Design review of a minibinder against a Nitrososphaerota ferredoxin

The target was a ferredoxin from Nitrososphaerota, a member of a family of small iron-sulfur proteins that carry electrons.

Target sequence: MGRKTKNVSPEPKKNHQNSQSKAFDHNLSVDVDESLCIGCCSCEIIAPKVFTIDKLKMINPKSHVHNQYGASYEKIMDAAETCPTKAIQVGERKSGKKIFPR

The binder began as this 94-residue sequence: DPAYIRAIKRLLRYLIRKAAAGESLEDEGFFRLRNDLRNAASGVSAEEFNAMFTIELYKDFKKAKKKGMSRRQLKRALRVAPEVQLEIYRRLQQ

Predicted starting complex, target first:
């Protein structure tokens, strides 16, 4: 009997119900350039499980990444593209390749 | 509320209402509200304006989200409101 542990294949898809449940398992590195960030909160509204801003701080509130894996690729890119100063930096975690800003 | 705070609120509520209705956001009413805000913010420090716009944006958009406004609709308004914030912030820094 041959061993079947040589590689681990992804589980076969059953149907479309849960295919999107892995949207948060992406190869993204997300960072905020605080020198560019104006604290506009758009990122927290779009992707609150990734970004947070201390709204109680009246002086220089900044966005912070609190969970790299807190939202889908689409939500993270929506937040990055909506940022008016392009302060949100998105890259490929393994390669370091810059995805956003272009 | 100071005049510029009221102008922020009017602009944000307008954008949210238009986005929720699926209507064009950058229309004549928007440009009048943006101009009103620009004028009302004259003399306010850039840091104070920016902090207060942030607070009001968060309040109104969080409320809209709780009332069932979709992420796609919120995104439409969020493509416009922070750009107004940035424009006026930069103007006040000059």
């Amino acid at each position: 009997m041959g061993r079947k542990t040589k590689n681990v294949s992804p589980e076969p898809k059953k149907n479309h119900q849960n295919s999107q449940s892995k949207a948060f398992d992406h190869n993204l590195s997300v960072d905020v350039d605080e020198s560019l960030c104006i604290g506009c909160c758009s990122c927290e509204i779009i992707a609150p499980k990734v970004f947070t801003i201390d709204k109680l701080k009246m002086i220089n509130p900044k966005s912070h990444v609190h969970n790299q894996y807190g939202a889908s690729y689409e939500k993270i890119m929506d937040a990055a593209e909506t940022c008016p100063t392009k302060a949100i930096q998105v890259g490929e975690r393994k390669s370091g390749k810059k995805i956003f800003p272009r | 509320d100071p005049a510029y705070i009221r102008a922020i609120k009017r602009l944000l509520r307008y954008l949210i209402r238009k986005a929720a209705a699926g209507e064009s956001l950058e229309d004549e009413g928007f440009f009048r509200l943006r101009n009103d805000l620009r004028n009302a913010a004259s003399g306010v420090s850039a840091e104070e304006f920016n902090a207060m716009f942030t607070i009001e944006l968060y309040k109104d958009f969080k409320k809209a989200k709780k009332k069932g406004m979709s992420r796609r609709q919120l995104k439409r308004a969020l493509r416009v409101a922070p750009e107004v914030q940035l424009e006026i912030y930069r103007r006040l820094q000059q």

The site combined the target's loop residues I38, G39, C40, C41, P84 and T85 with a helical patch formed by S42, I45 and I46. Charged target residues, including E44, K55, K75, D78 and E81, accompanied this largely nonpolar surface. The starting binder met it with helices 3 and 4.

All structures and outcomes here were computed, and none came from a binding experiment. Each trial changed the incumbent, the best design up to that point, and was compared with it. Changes were carried forward only when they produced a new incumbent.

Trial 1. K65->R + Y89->V scored far below the starting design. On binder helix 3, K65 had hydrogen-bonded to the backbone of target I45, and on helix 4, Y89 had rested against target I38. Neither replacement kept a steady contact. Valine may have been too short to reach that isoleucine, but the trial did not separate the two changes.

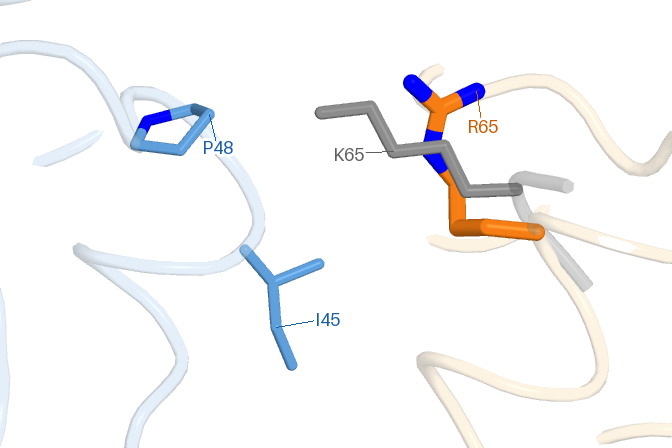
Binder change K65->R, with the old side chain in gray, the new one in orange, and target I45 and P48 in blue. These views use one predicted model apiece and draw its polar contacts as dashes; the text goes by what most predictions agree on, which may be fewer bonds.

Trial 2. K65->E scored about level with the incumbent and was not kept. Glutamate gave up the lysine's hydrogen bond to the backbone of target I45 and only grazed that residue. This suggested that neither the bond nor the positive charge contributed much.

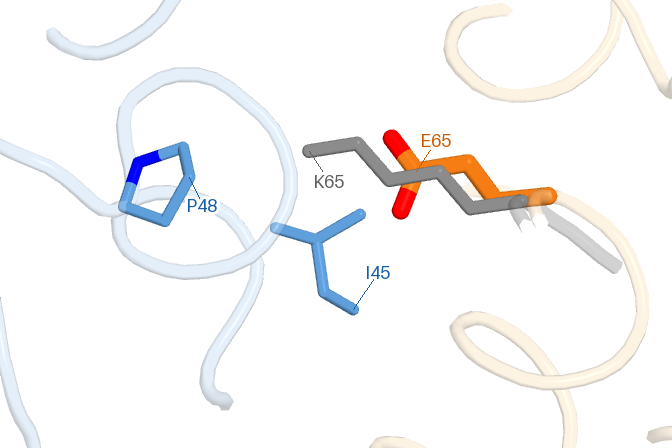
Binder change K65->E, with target I45 and P48.

Trial 3. L86->H made a far poorer predicted binder. The leucine on helix 4 had nestled against target I38, P84 and T85, whereas histidine met only I38. Binder Y89 also lost its contact with target I38. A polar ring probably suited this mostly nonpolar patch less well than a branched aliphatic side chain.

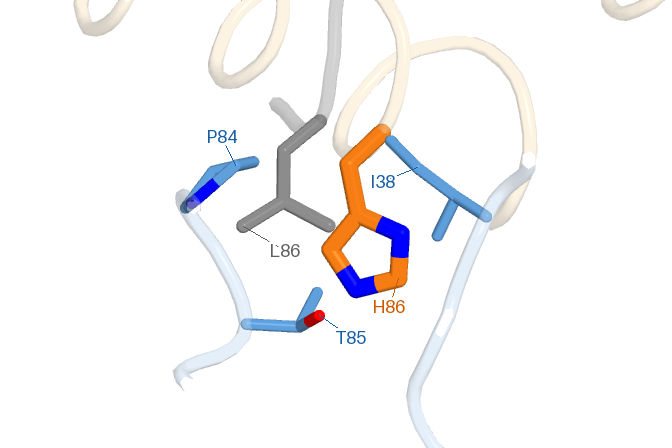
Binder change L86->H, with target I38, P84 and T85.

Trial 4. With F61->V, the design fell far below the incumbent. Valine on helix 3 still touched target I45, as phenylalanine had, but binder K65 lost its backbone hydrogen bond there and binder L78 lost contact with target I46. The larger ring may have supported the fit of both binder helices around these isoleucines.

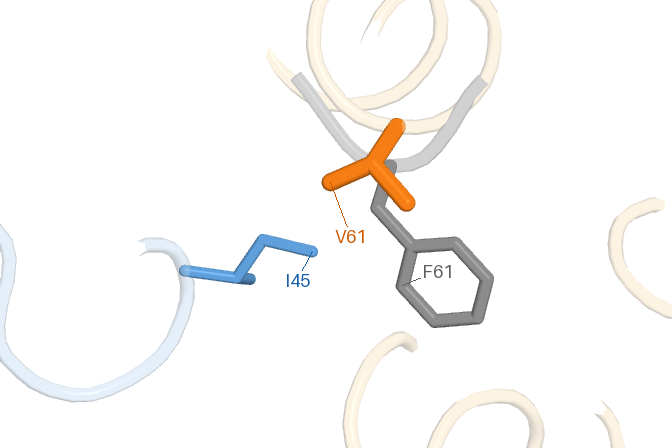
Binder change F61->V, with target I45.

Trial 5. I55->R + L74->I gave a better predicted binder, which became the incumbent. On helix 3, I55 had brushed target K55, while arginine had no steady partner. On helix 4, I74 lightly touched target I45, where leucine had made no lasting contact. Binder T54 also gained packing against target C40. These small shifts did not clearly explain the gain or show which change caused it.

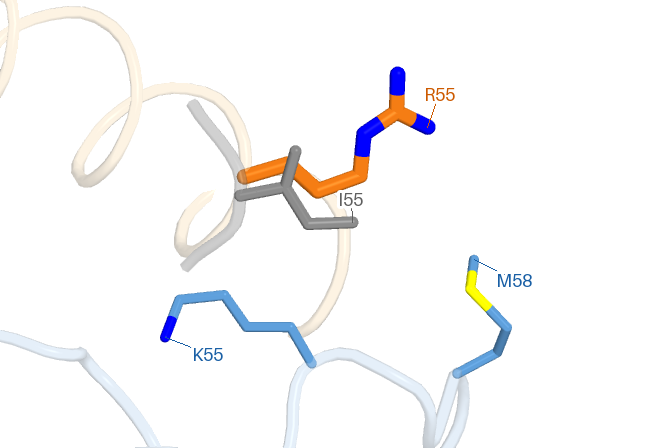
Binder change I55->R, with target K55 and M58.

Trial 6. L86->F scored far below the new incumbent. Phenylalanine kept the leucine's contacts with target I38 and T85 but lost P84, and binder Y89 again came away from target I38. Since a nonpolar ring fared much as histidine had, shape appeared to matter here as well as hydrophobicity.

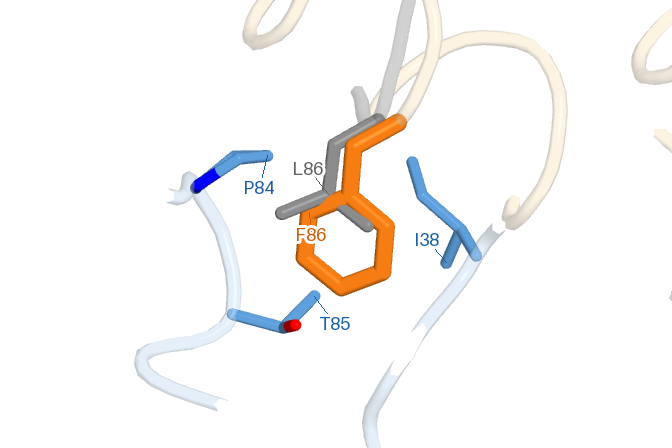
Binder change L86->F, with target I38, P84 and T85.

Trial 7. I74->L + Q85->K was a far poorer predicted binder. The restored leucine grazed target I45 just as isoleucine had. Q85 on helix 4 had lain against target I38 and C40; lysine kept I38, left C40, and hydrogen-bonded to the target backbone at I38 and G39. Binder T54 shifted its packing from target C40 to G39, while binder E83 and Y89 lost target P84 and I38, respectively. The new hydrogen bonds apparently did not offset the disturbed packing.

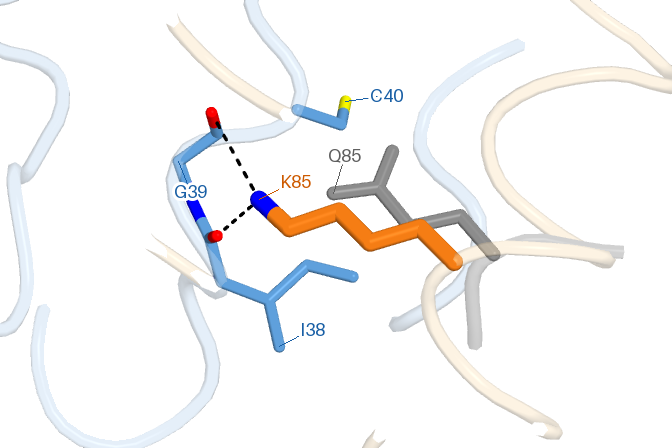
Binder change Q85->K, with target I38, G39 and C40.

Trial 8. R71->F + L78->A, both on helix 4, scored far below the incumbent. Phenylalanine kept the contact with target K75 and reached I46, but forfeited the arginine's salt bridge to target D78. Leucine had covered target S42, I45 and I46, whereas alanine only skimmed S42 and T82. Binder N50 gained packing on target I38, binder T54 traded target C40 for G39, and binder K65 lost its hydrogen bond. The missing salt bridge, the missing bulk, or both could have been responsible.

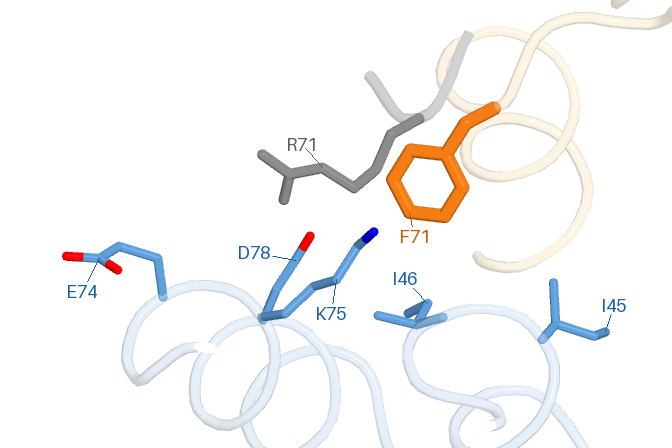
Binder change R71->F, with target I45, I46, E74, K75 and D78.

Trial 9. L57->A + L78->F produced a poorer predicted binder. On helix 3, L57 had lightly touched target C40 and I45, and alanine brushed C41 instead. F78 retained target I45 but lost S42 and I46. Binder T54, K65 and E83 also lost their respective interactions with target C40, I45 and P84. The ring may have fitted badly in the leucine's place, though its effect was not isolated.

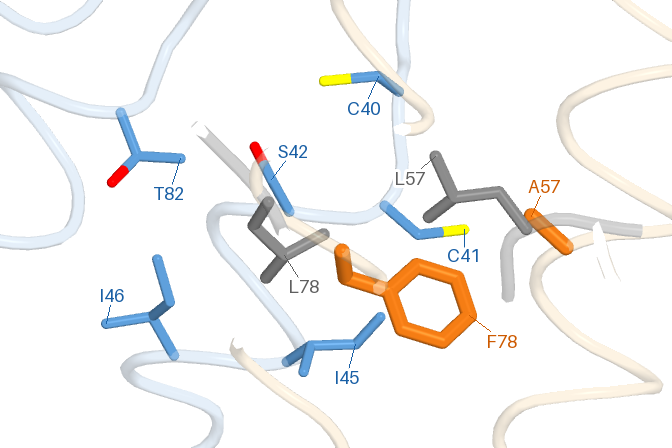
Binder changes L57->A + L78->F, with target C40, C41, S42, I45, I46 and T82.

Trial 10. Q85->Y + L86->T scored far below the incumbent. Between them, the original helix 4 residues had covered target I38, C40, P84 and T85. The variant could not be placed reliably on the target, so its contacts were unknown. Enlarging one side chain while shortening its neighbor may have spoiled the fit against these loops.

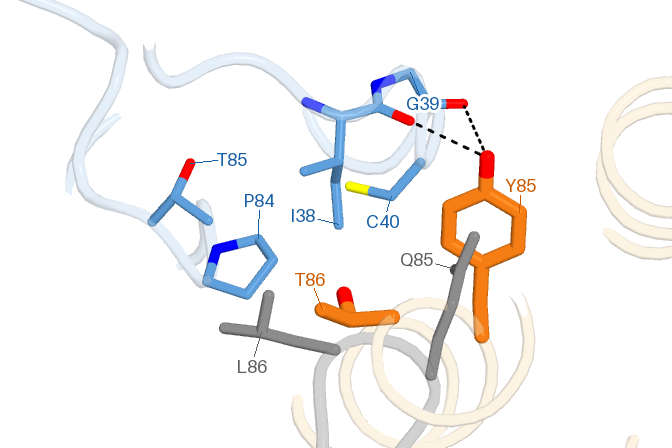
Binder changes Q85->Y + L86->T, with target I38, G39, C40, P84 and T85.

Trial 11. P82->T scored above the incumbent and was carried forward. Threonine sat against target C40 and P84, as proline had. Elsewhere, binder Y58 gained contact with target I45 and binder K75 formed a salt bridge with target E81, while binder E83 left target P84. Proline constrains the backbone and lacks an amide hydrogen, so replacing it may have let helix 4 settle more favorably.

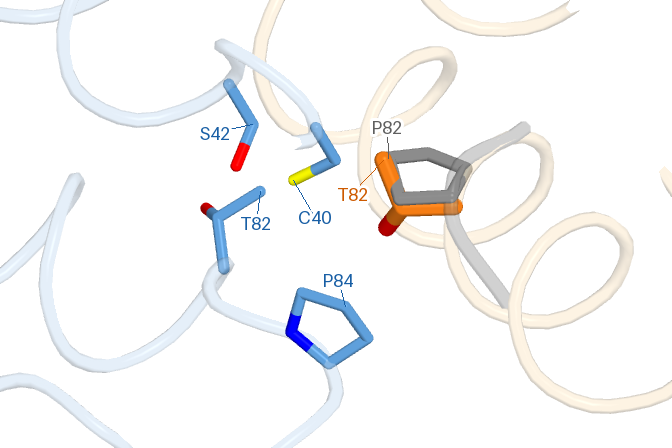
Binder change P82->T, with target C40, S42, T82 and P84.

Trial 12. F61->Y + L78->F yielded a far poorer predicted binder. Both original residues had pressed on target I45, with the leucine also reaching S42 and I46. No dependable binding arrangement emerged for the variant. An added hydroxyl and a bulkier side chain around the same isoleucine could have crowded the interface.

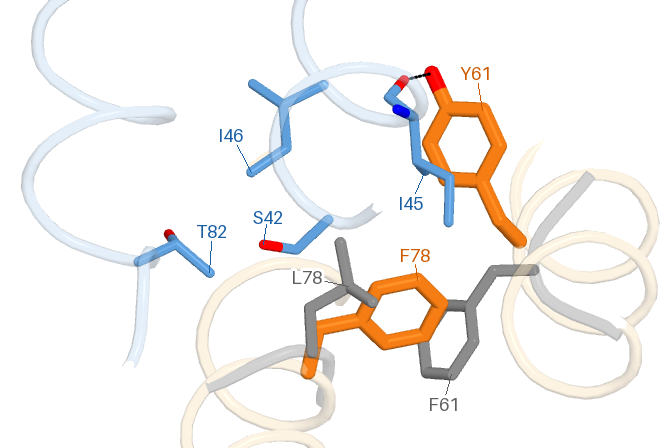
Binder changes F61->Y + L78->F, with target S42, I45, I46 and T82.

Trial 13. L78->A + T82->R also scored far below the incumbent. The pair removed the leucine that met target S42, I45 and I46, and put a long, charged side chain where threonine had met target C40 and P84. The binder's placement was too uncertain to read new contacts, leaving a cavity and crowding as possible causes.

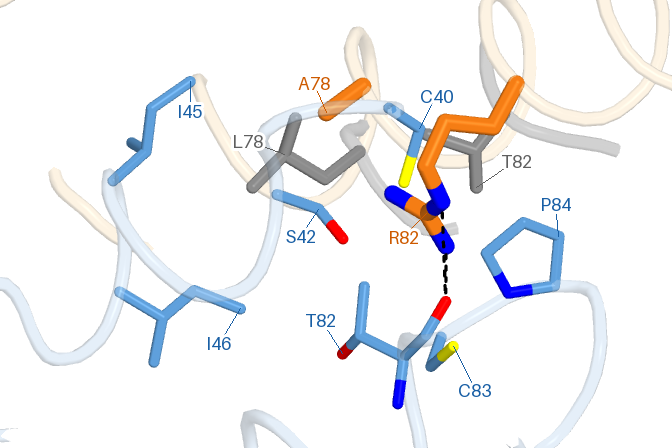
Binder changes L78->A + T82->R, with target C40, S42, I45, I46, T82, C83 and P84.

Trial 14. M52->Q left the prediction essentially unchanged, and the incumbent stood. Neither methionine nor glutamine at this helix 3 position made steady contact with the target, which probably explained why the more polar residue was tolerated.

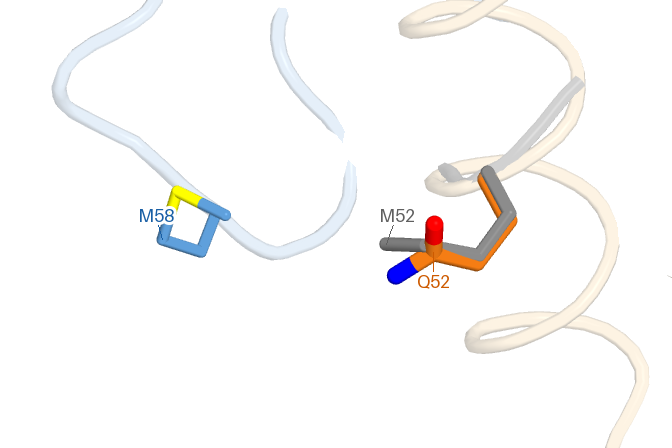
Binder change M52->Q, with target M58.

Trial 15. L78->H was a far poorer predicted binder. Leucine had fitted against target S42, I45 and I46, but the histidine variant had no trustworthy position on the target. This single change showed that binder position 78 was sensitive on its own, plausibly because a rigid, polar ring matched the isoleucines poorly.

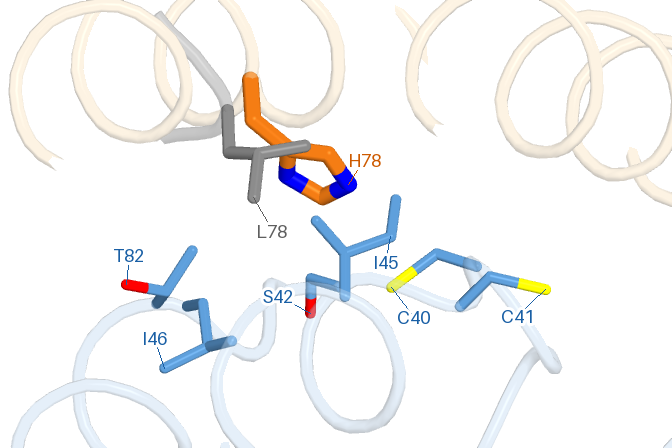
Binder change L78->H, with target C40, C41, S42, I45, I46 and T82.

Trial 16. L78->F alone scored far below the incumbent. The leucine's packing on target S42, I45 and I46 again gave way to an uncertain complex, suggesting that hydrophobicity could not substitute for shape. The drop had been milder in trial 9, but that variant also carried A57 and P82 and faced an earlier incumbent, so the reason remained open.

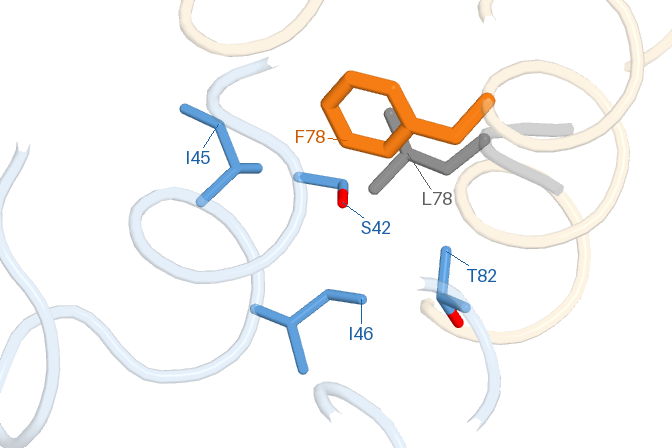
Binder change L78->F, with target S42, I45, I46 and T82.

Trial 17. R79->L came out about even with the incumbent and was not retained. Arginine on helix 4 had only brushed target E81 and T82, while leucine settled against target T82. That closer contact brought no evident predicted benefit.

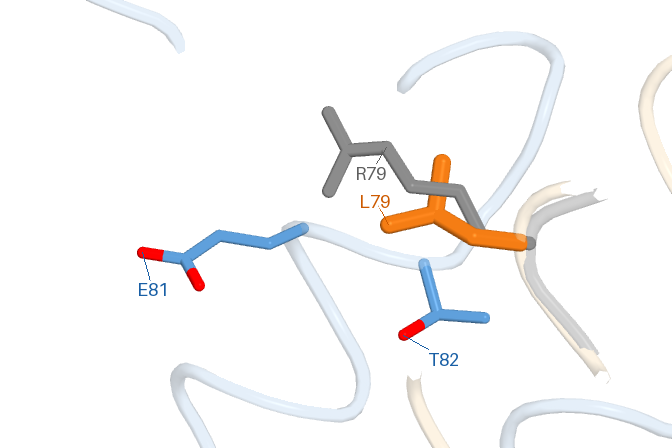
Binder change R79->L, with target E81 and T82.

Trial 18. R79->I + Y89->L made a better predicted binder and replaced the incumbent. Isoleucine packed against target T82, which arginine had only grazed, and leucine preserved the tyrosine's contact with target I38. A similar contact from position 79 had made no difference in trial 17, hinting at a role for L89. Isoleucine and leucine differ in shape, however, and neither change was tested alone.

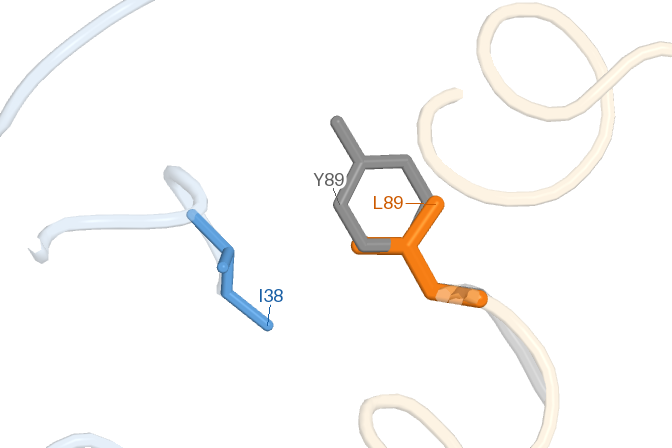
Binder change Y89->L, with target I38.

The best design overall came from trial 18 and carried I55->R + L74->I + R79->I + P82->T + Y89->L. It scored far above the starting design, and its interface was predicted with confidence.

Final sequence: DPAYIRAIKRLLRYLIRKAAAGESLEDEGFFRLRNDLRNAASGVSAEEFNAMFTRELYKDFKKAKKKGMSRRQIKRALIVATEVQLEILRRLQQ

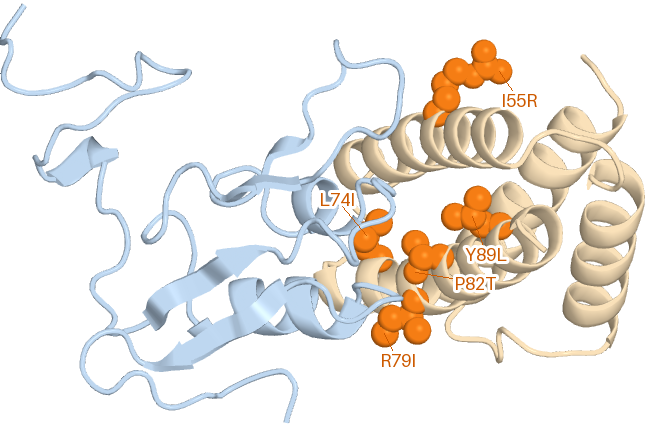
The whole final complex, with the target in pale blue, the binder in pale orange, and side chains that differ from the start as orange spheres.

For this target, the predictions favored closely fitted nonpolar side chains on binder helices 3 and 4. The clearest preferences were for leucine at 78 against target S42, I45 and I46, leucine at 86 against target I38, P84 and T85, and phenylalanine at 61 against target I45. At binder position 82, threonine was favored over proline beside target C40 and P84. Binder I79 and L89, facing target T82 and I38, were favored as a pair, as were binder R55 and I74.

Polar contacts completed the final model. Binder R71 and K75 formed salt bridges with target D78, and the lysine also paired with target E81. Binder N50 hydrogen-bonded to the backbone of target I38, and binder Y58 to target E44. None of these binder residues was changed alone, so their individual value remained uncertain. Binder positions 52 and 65 tolerated glutamine and glutamate, respectively.

The predictions disfavored histidine or phenylalanine at binder positions 78 and 86, and valine at 61. Paired changes gave weaker grounds to avoid alanine at 78, arginine at 82, threonine at 86, valine at 89, and replacing R71 or Q85. Overall, they favored preserving the fit around target I38, I45 and I46 over adding bulk or hydrogen bonds at its expense.